# Side-chain changes in a minibinder against an Sm domain protein

The target is an Sm domain-containing protein from Saccharomycetaceae: MMENAVCLKLNDFIGCTLYVSLEKERSLQGTLVAIDAQCNLLLDHVYERTIIPTTTGNKKNDRSLGLVSVPKSSIKSIELKKARLNELTRLKQELLNDIV

The starting binder has 93 residues: SLIVKYGKVKLIFRRKTNNVEDGILEVIFGNGDTIFIDSKFINRFVERLRNGESIDDVADDFVDFIKLFTDSEEDLSYTREAFILFLKEIVNQ

Folding the sequences together gives this model.
Amino acid sequence: MMENAVCLKLNDFIGCTLYVSLEKERSLQGTLVAIDAQCNLLLDHVYERTIIPTTTGNKKNDRSLGLVSVPKSSIKSIELKKARLNELTRLKQELLNDIV
Amino acid sequence: SLIVKYGKVKLIFRRKTNNVEDGILEVIFGNGDTIFIDSKFINRFVERLRNGESIDDVADDFVDFIKLFTDSEEDLSYTREAFILFLKEIVNQ
């Protein structure tokens, strides 16, 4: 329970596995290794998923890309697992408490 | 935090949590633009140096990585020298 919720910023997610939605039904899963001043992302250990419609449903096509630069303009959304988000919030709260 | 300066470039290494291996390296260019890099990624360069690779080779590869973020020859040159100083400081700890 976090009654005085700590705001998370993009650089708080450095080192975390991110799920990034792109255009054309593409998504990336990877570790956030760097962010520049324009909020472009560098992801490592990237797996790309593309959803391909078929007559019986959607087919998933996955491939490994390694190290990928993701322009801010190409990003539709960024997601993390809920448990990881909760952990990051707790850790940031602990760091703030240690300062006080 | 560890702060290294060379020319107009500043490197700042900060802990992200209480874990000493959890951190972020900030690279601040002459114009104030900043990139934030996971310490685990930086540790790949530190390990190469500890395994006997030359500091110049490691620094050159780091600069190649920084070229993703700036075209400024001045910032690249300063970043190279700052990173060499940073590596020397980290290895001596």

Binder strand 4 pairs with a target strand and the loop after it, forming backbone hydrogen bonds to target Val33, Ile35 and Ala37. Binder helices 1 and 2 cover target Val33 and Leu42, while a loop containing binder Lys16 and Thr17 reaches target Asp12, Ile14 and Leu91.

All structures and binding effects here are computed, and only experiments could confirm them. Each variant is compared with the parent sequence, the best design up to that point. Residues belong to the binder unless marked as the target's.

## Strand 4 and its surroundings

Variant 1 combines p.Phe36Ile and p.Phe69Val and ties with the parent sequence in silico, so neither is kept. On strand 4, Ile36 loses contact with target Asn11 but retains target Ile14 and the backbone bond to target Ile35. On helix 2, Val69 still meets target Asp36. Smaller hydrophobic side chains appear adequate in this background.

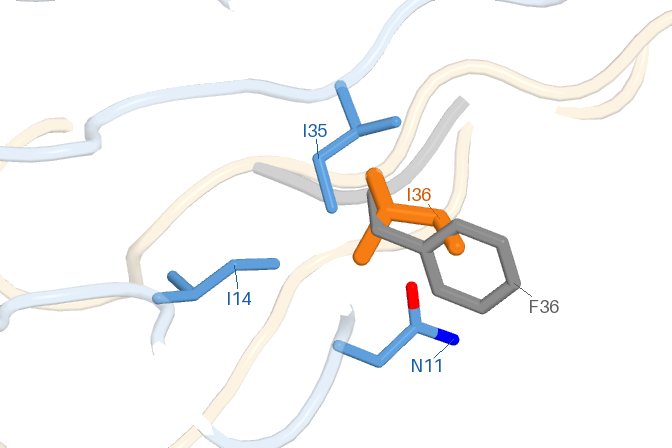
The p.Phe36Ile change, with the old side chain gray, the new one orange, and target Asn11, Ile14 and Ile35 blue. Throughout, dashed lines are the polar contacts of just the one model drawn; the text goes by what most predictions agree on, which may be fewer bonds.

Variant 2, with p.Asp38Lys, p.Phe41Trp and p.Phe69Tyr, comes out far behind in the prediction. The original residues rest against target Ile14, Val33 and Asp36, but the variant cannot be placed reliably. Reversing a charge while enlarging two interface rings may disturb the fit.

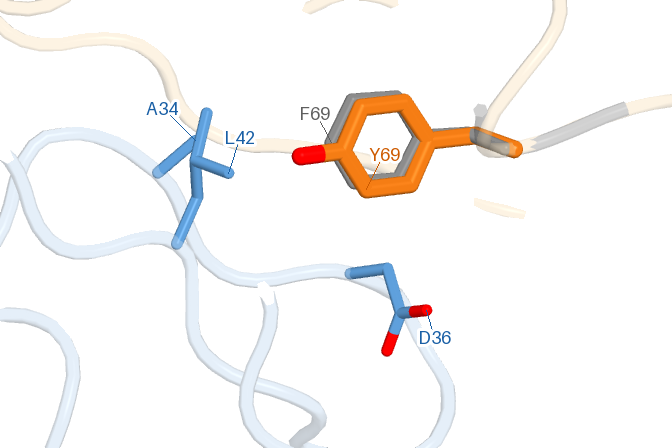
The p.Phe69Tyr change, overlaid on the parent pose, near target Ala34, Asp36 and Leu42.

Variant 3 carries p.Asn18Pro, p.Thr34Ile and p.Phe36Ser, and it outperforms the parent sequence in silico. Pro18 settles against target Leu95, which asparagine only grazes. Ser36 trades the ring's packing for a hydrogen bond to target Asn11, a plausible match for that polar amide. Positions 34 and 36 keep their backbone bonds, and Leu68 gains contact with target Leu42. All three changes carry forward, their contributions unresolved.

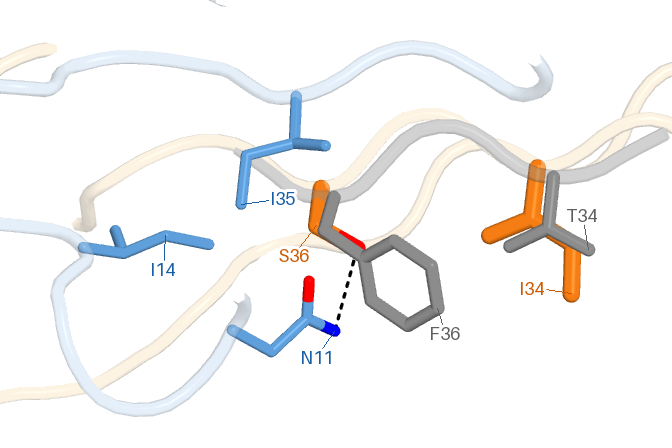
The p.Phe36Ser and p.Thr34Ile changes, with target Asn11, Ile14 and Ile35.

With p.Pro18Arg and p.Arg44Leu in variant 4, computed binding goes up. Arg18 replaces the packing on target Leu95 with a salt bridge to target Asp98. On helix 1, Leu44 gives up a salt bridge to target Asp44 and finds no lasting partner. The new ion pair, along with added packing of Lys16 on target Asp12, may outweigh that loss. Both changes are kept.

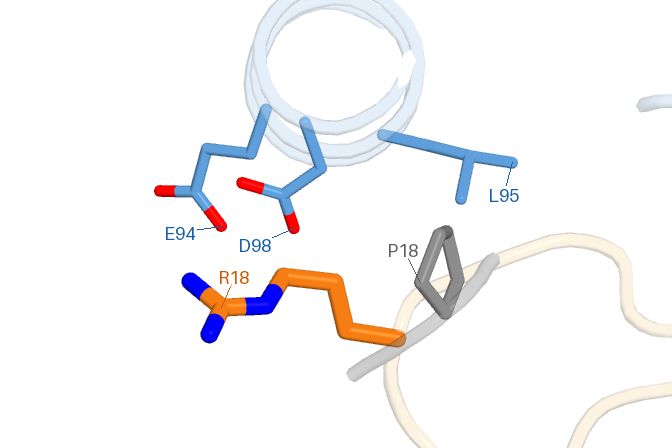
The p.Pro18Arg change beside target Glu94, Leu95 and Asp98.

Variant 5 pairs p.Ser36Lys with p.Leu68Tyr and is markedly inferior by the score. Lys36 touches target Asn11 without serine's hydrogen bond, and Lys16 loses its hold on target Asp12. Tyr68 reaches target Leu42 and Ser69, but this packing apparently cannot offset the lost polar contacts.

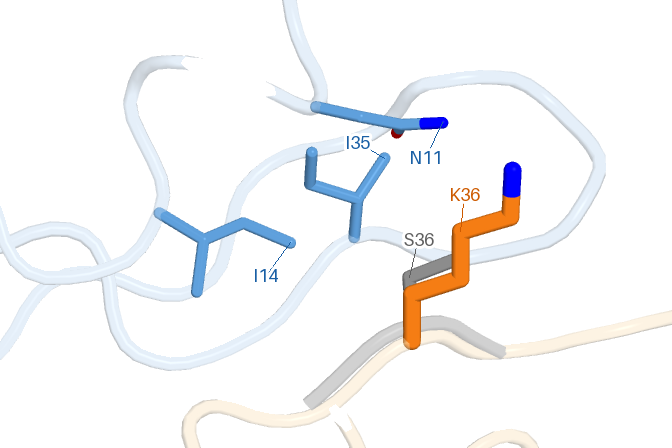
The p.Ser36Lys change near target Asn11, Ile14 and Ile35.

## The loop and strands 3 and 4

Variant 6 introduces p.Lys16Asn, p.Thr17Tyr and p.Ile24Leu, a set computed to be strongly unfavorable. Lys16 hydrogen-bonds to the backbone of target Asp12 and Ile14, whereas the shorter asparagine makes no stable contact. Tyr17 leaves target Leu91 for target Asp12, Lys92 and Leu95, and Leu24 only brushes target Ile14. Losing the lysine's anchorage is a likely contributor.

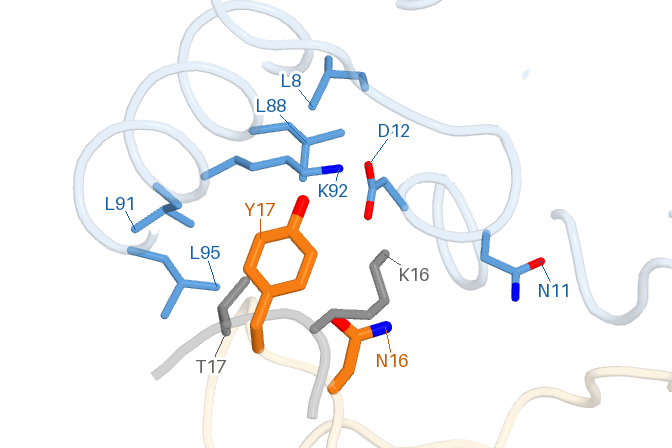
The p.Thr17Tyr and p.Lys16Asn changes among target Asp12, Leu91, Lys92 and Leu95.

In variant 7, p.Asn19Arg, p.Val20Ile and p.Asp38Leu send computed binding sharply down, and no dependable complex emerges. Of the original residues, only Asp38 steadily touches the target, at target Ile14 and Val33. That makes it a suspect, although the other changes could reshape the loop.

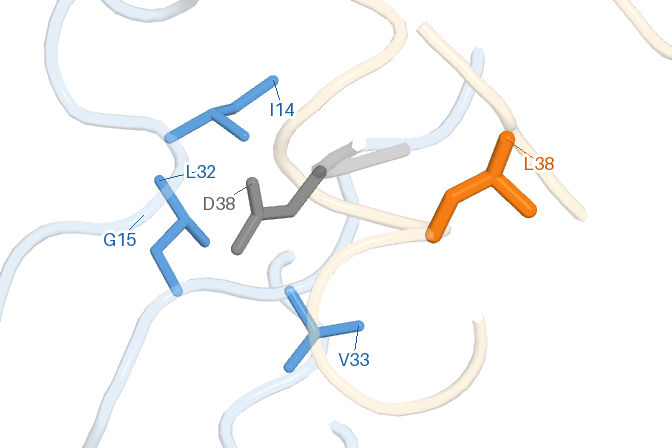
The p.Asp38Leu change, overlaid on the parent pose, near target Ile14 and Val33.

Variant 8, bearing p.Thr17Ile, p.Glu26Asn and p.Ile35His, greatly underperforms in silico. In the parent sequence, Thr17 meets target Leu91, Glu26 skims target Asn11, and Ile35 lies against target Asp36. Histidine may support strand 4 less well than a β-branched residue, but the variant's placement is too uncertain to show a cause.

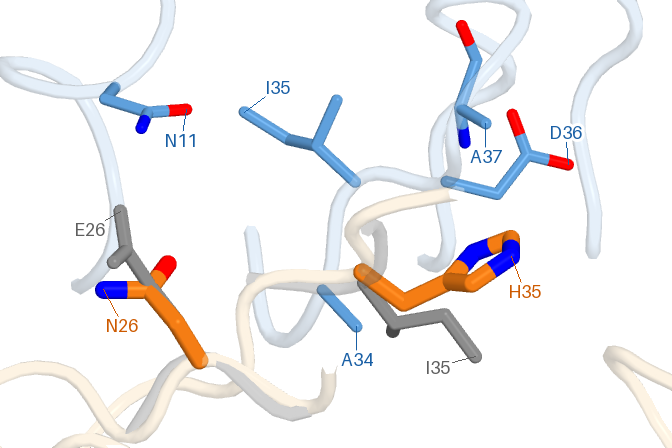
The p.Ile35His and p.Glu26Asn changes, overlaid on the parent pose, near target Asn11 and Asp36.

## Helix 2 and the paired strand

Variant 9 makes the changes p.Glu26Met, p.Ile37Val and p.Phe69Val and falls far behind in the prediction, without a trustworthy binding geometry. Beforehand, Glu26 and Ile37 contact the target only lightly, and Phe69 rests on target Asp36. Because variant 1 tolerates Val69, the other changes or the altered background probably matter.

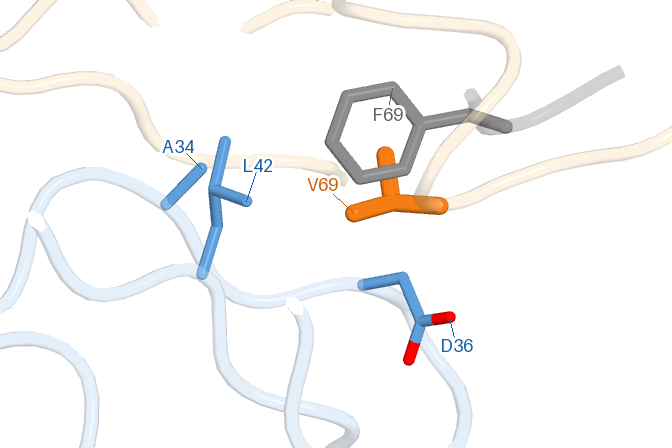
The p.Phe69Val change beside target Ala34, Asp36 and Leu42.

Variant 10 combines p.Ile34Thr with p.Phe65Val and is superior by the score. The restored Thr34 keeps the backbone bond to target Ala37, although Asp33 loses its packing there. Val65 largely withdraws from target Leu42, while Ile37 and Phe69 gain target Ala34 and Leu68 gains target Ser69. Removing a bulky ring may let its neighbors sit closer. This becomes the parent sequence.

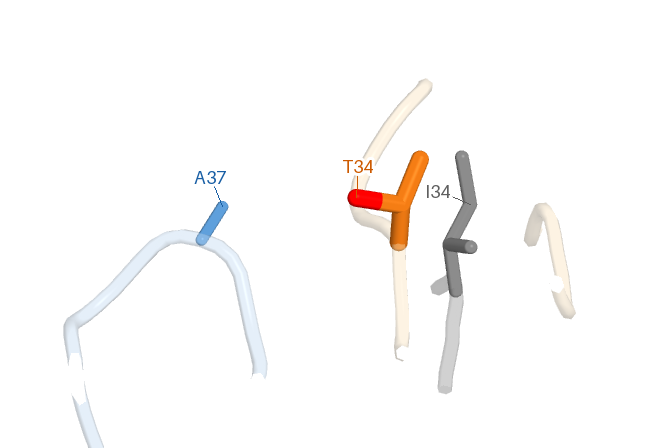
The p.Ile34Thr change next to target Ala37.

## Around target Asp12, Ile14 and Val33

Variant 11, with p.Lys16Met and p.Asp38Tyr, is computed to be about neutral and is not adopted. Tyr38 preserves the backbone bond to target Val33 and adds contact with target Gly15. Met16 packs against target Ile14 but cannot donate lysine's hydrogen bonds. Arg18 takes over those bonds, abandoning target Asp98 and approaching the like charge of target Arg84. This handover may explain why the lysine can be spared here.

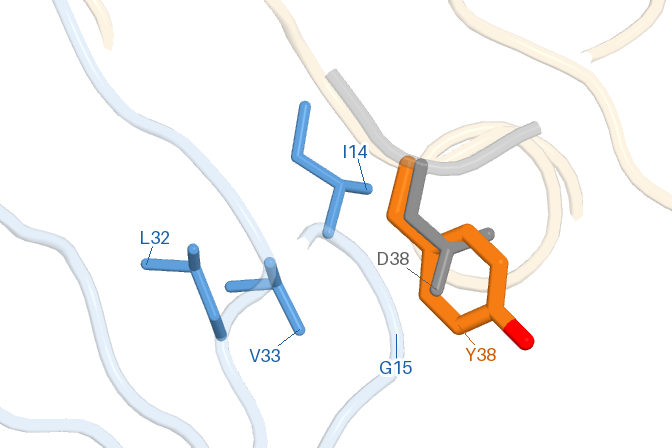
The p.Asp38Tyr change with target Ile14, Gly15, Leu32 and Val33.

Variant 12 brings together p.Lys16Gly, p.Arg18Leu and p.Val65Phe, and computed binding drops steeply. Gly16 loses the bonds to the target backbone. Leu18 packs against target Asp12, Leu88, Leu91 and Lys92, but its side chain can neither replace those bonds nor form a salt bridge. Phe65 reaches target Ala34 and Leu42 as Phe69 loses target Ile35. Nonpolar contact seems a poor substitute for the loop's polar anchors.

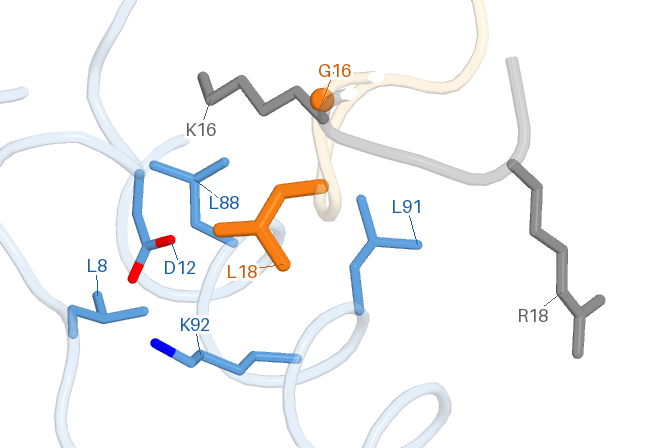
The p.Arg18Leu and p.Lys16Gly changes, with the parent overlaid on the new pose, near target Asp12, Leu88 and Leu91.

Variant 13 carries p.Lys16Phe, p.Arg18Gln and p.Ile35His and is far inferior by the score. Its docking is unresolved, but it lacks both positive side chains that engage the target's Asp12 region and Asp98. It also shares His35 with variant 8, so the loop may not be solely responsible.

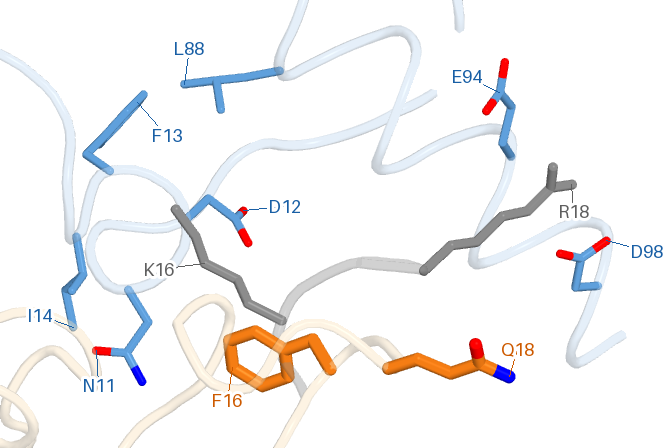
The p.Lys16Phe and p.Arg18Gln changes near target Asp12, Ile14 and Asp98.

With p.Lys16His, p.Ile24Asn and p.Glu26Leu, variant 14 underperforms heavily in silico. His16 fails to keep the bonds to target Asp12 and Ile14, polar Asn24 gives up the packing on target Ile14, and Leu26 loses a faint contact with target Asn11. The patch around target Ile14 thus loses both polar and hydrophobic partners, which probably explains the decline.

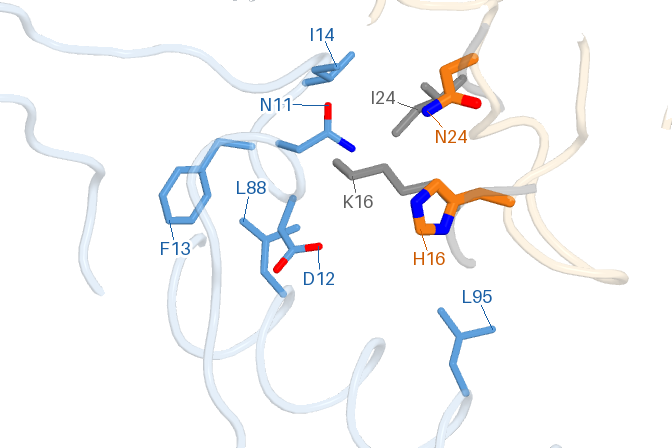
The p.Lys16His and p.Ile24Asn changes beside target Asn11, Asp12 and Ile14.

Variant 15 alters strand 4 through p.Thr34Tyr, p.Ile35Leu and p.Asp38Met and is computed to be highly unfavorable. No convincing pose remains to show whether the backbone bonds of positions 34 and 38 to target Ala37 and Val33 survive. Replacing two β-branched residues may weaken the strand geometry that pairing requires.

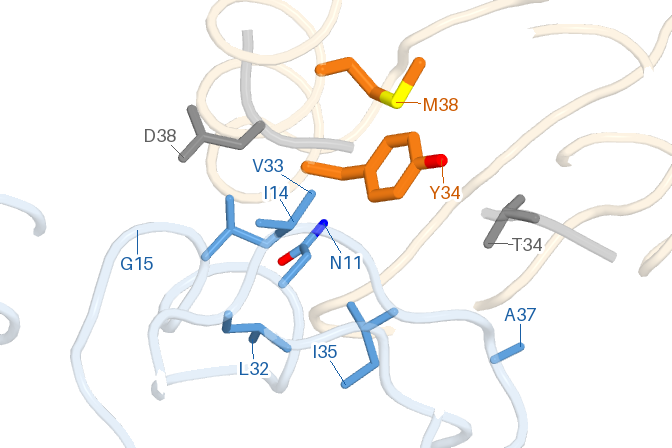
The p.Asp38Met and p.Thr34Tyr changes, overlaid on the parent pose, near target Ile14, Val33 and Ala37.

Variant 16 joins p.Lys16Arg to p.Phe41Ser and trails by a wide margin in the prediction, with its position on the target uncertain. Arginine keeps the charge near target Asp12 but alters the hydrogen-bond geometry, while serine removes the ring that covers target Val33. Either change could be responsible.

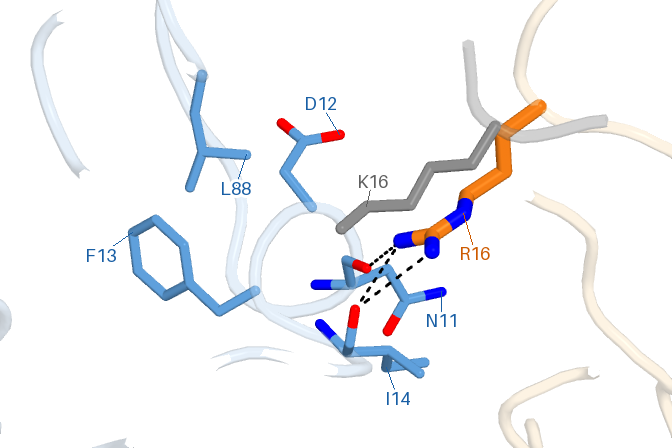
The p.Lys16Arg change near target Asp12, Phe13 and Ile14.

For variant 17, with p.Ile35Trp and p.Asp38Trp, computed binding goes down. Trp35 turns a marginal contact into packing on target Ala34 and Asp36, and Trp38 extends to target Gly15 and Thr31. However, Lys16 loses its hydrogen bonds to target Asp12 and Ile14. The large rings seem to gain surface at the loop's expense.

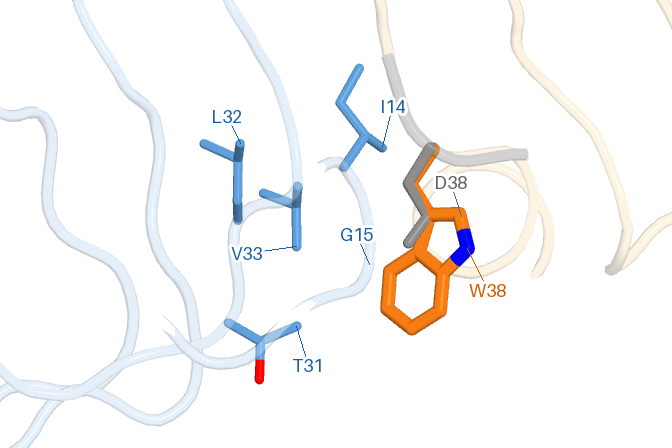
The p.Asp38Trp change with target Ile14, Gly15, Thr31 and Val33.

## The flanks of the interface

Variant 18 contains p.Val9Ile, p.Arg18Val and p.Leu68Phe and comes out level in the prediction, leaving the parent sequence in place. Position 9 has no steady target contact in either form. Val18 exchanges the salt bridge for packing on target Glu94 and Leu95, while Phe68 keeps target Leu42 and Ser69 and adds target Leu67. With Lys16 still present, these gains and losses may cancel.

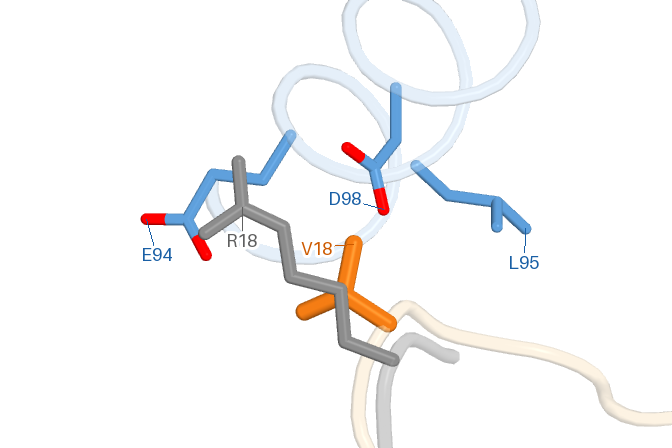
The p.Arg18Val change beside target Glu94, Leu95 and Asp98.

Variant 19, with p.Asp33Leu and p.Phe69Gly, is greatly inferior by the score. Position 33 is peripheral before and after. Phe69 spans target Ala34, Ile35, Asp36, Asn40, Leu41 and Leu42, whereas glycine scarcely reaches target Asp36, and Leu68 also loses target Ser69. Added packing by binder Ile35 apparently cannot make up for the missing ring.

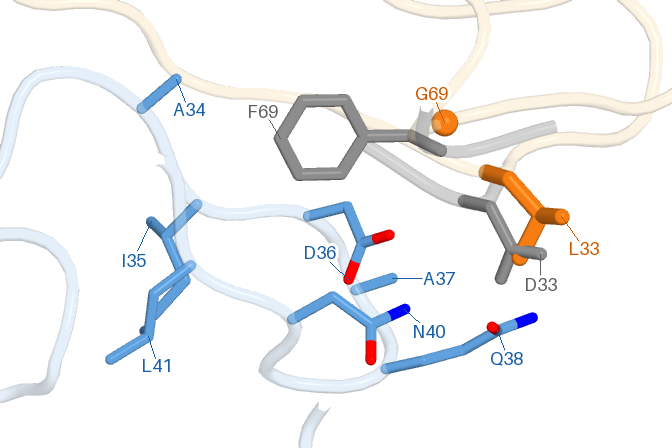
The p.Phe69Gly and p.Asp33Leu changes near target Ala34, Asp36, Ala37 and Asn40.

## The whole interface

The best design is variant 10, which comes out far ahead of the start in the prediction and differs from it by p.Asn18Arg, p.Phe36Ser, p.Arg44Leu and p.Phe65Val: SLIVKYGKVKLIFRRKTRNVEDGILEVIFGNGDTISIDSKFINLFVERLRNGESIDDVADDFVDVIKLFTDSEEDLSYTREAFILFLKEIVNQ

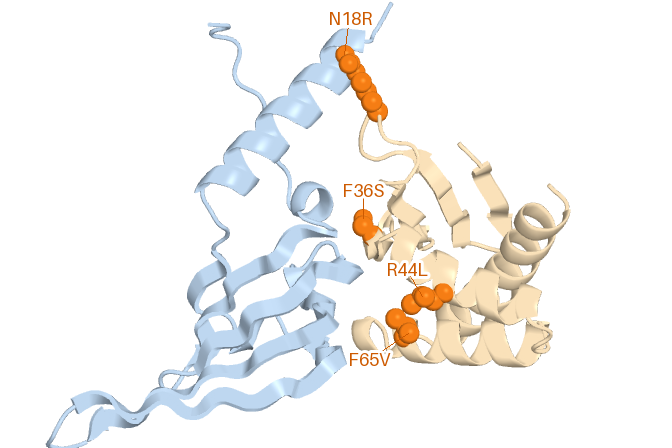
The final complex, with the target pale blue, the binder pale orange, and side chains that differ from the start as orange spheres.

The predictions favor a binder whose positions 34, 36 and 38 pair through the backbone with target Ala37, Ile35 and Val33. Small, polar Ser36 suits the neighborhood of target Asn11, and no tested replacement improves on Ile35 or Asp38. In the loop, they favor a long hydrogen-bond donor for the backbone of target Asp12 and Ile14. Lys16 fills that role and leaves the more replaceable Arg18 free to pair with target Asp98.

Around these polar anchors, the predictions favor hydrophobic cover: Ile24 on target Ile14, Phe41 on target Val33, and Leu68 and Phe69 over target Leu42, with a compact Val65 nearby. Since every variant combines changes, the cautions are inferences: avoid stripping the loop of its donors, cutting positions 41 or 69 down to minimal side chains, replacing several β-branched strand residues together, or adding bulk at the cost of hydrogen bonds.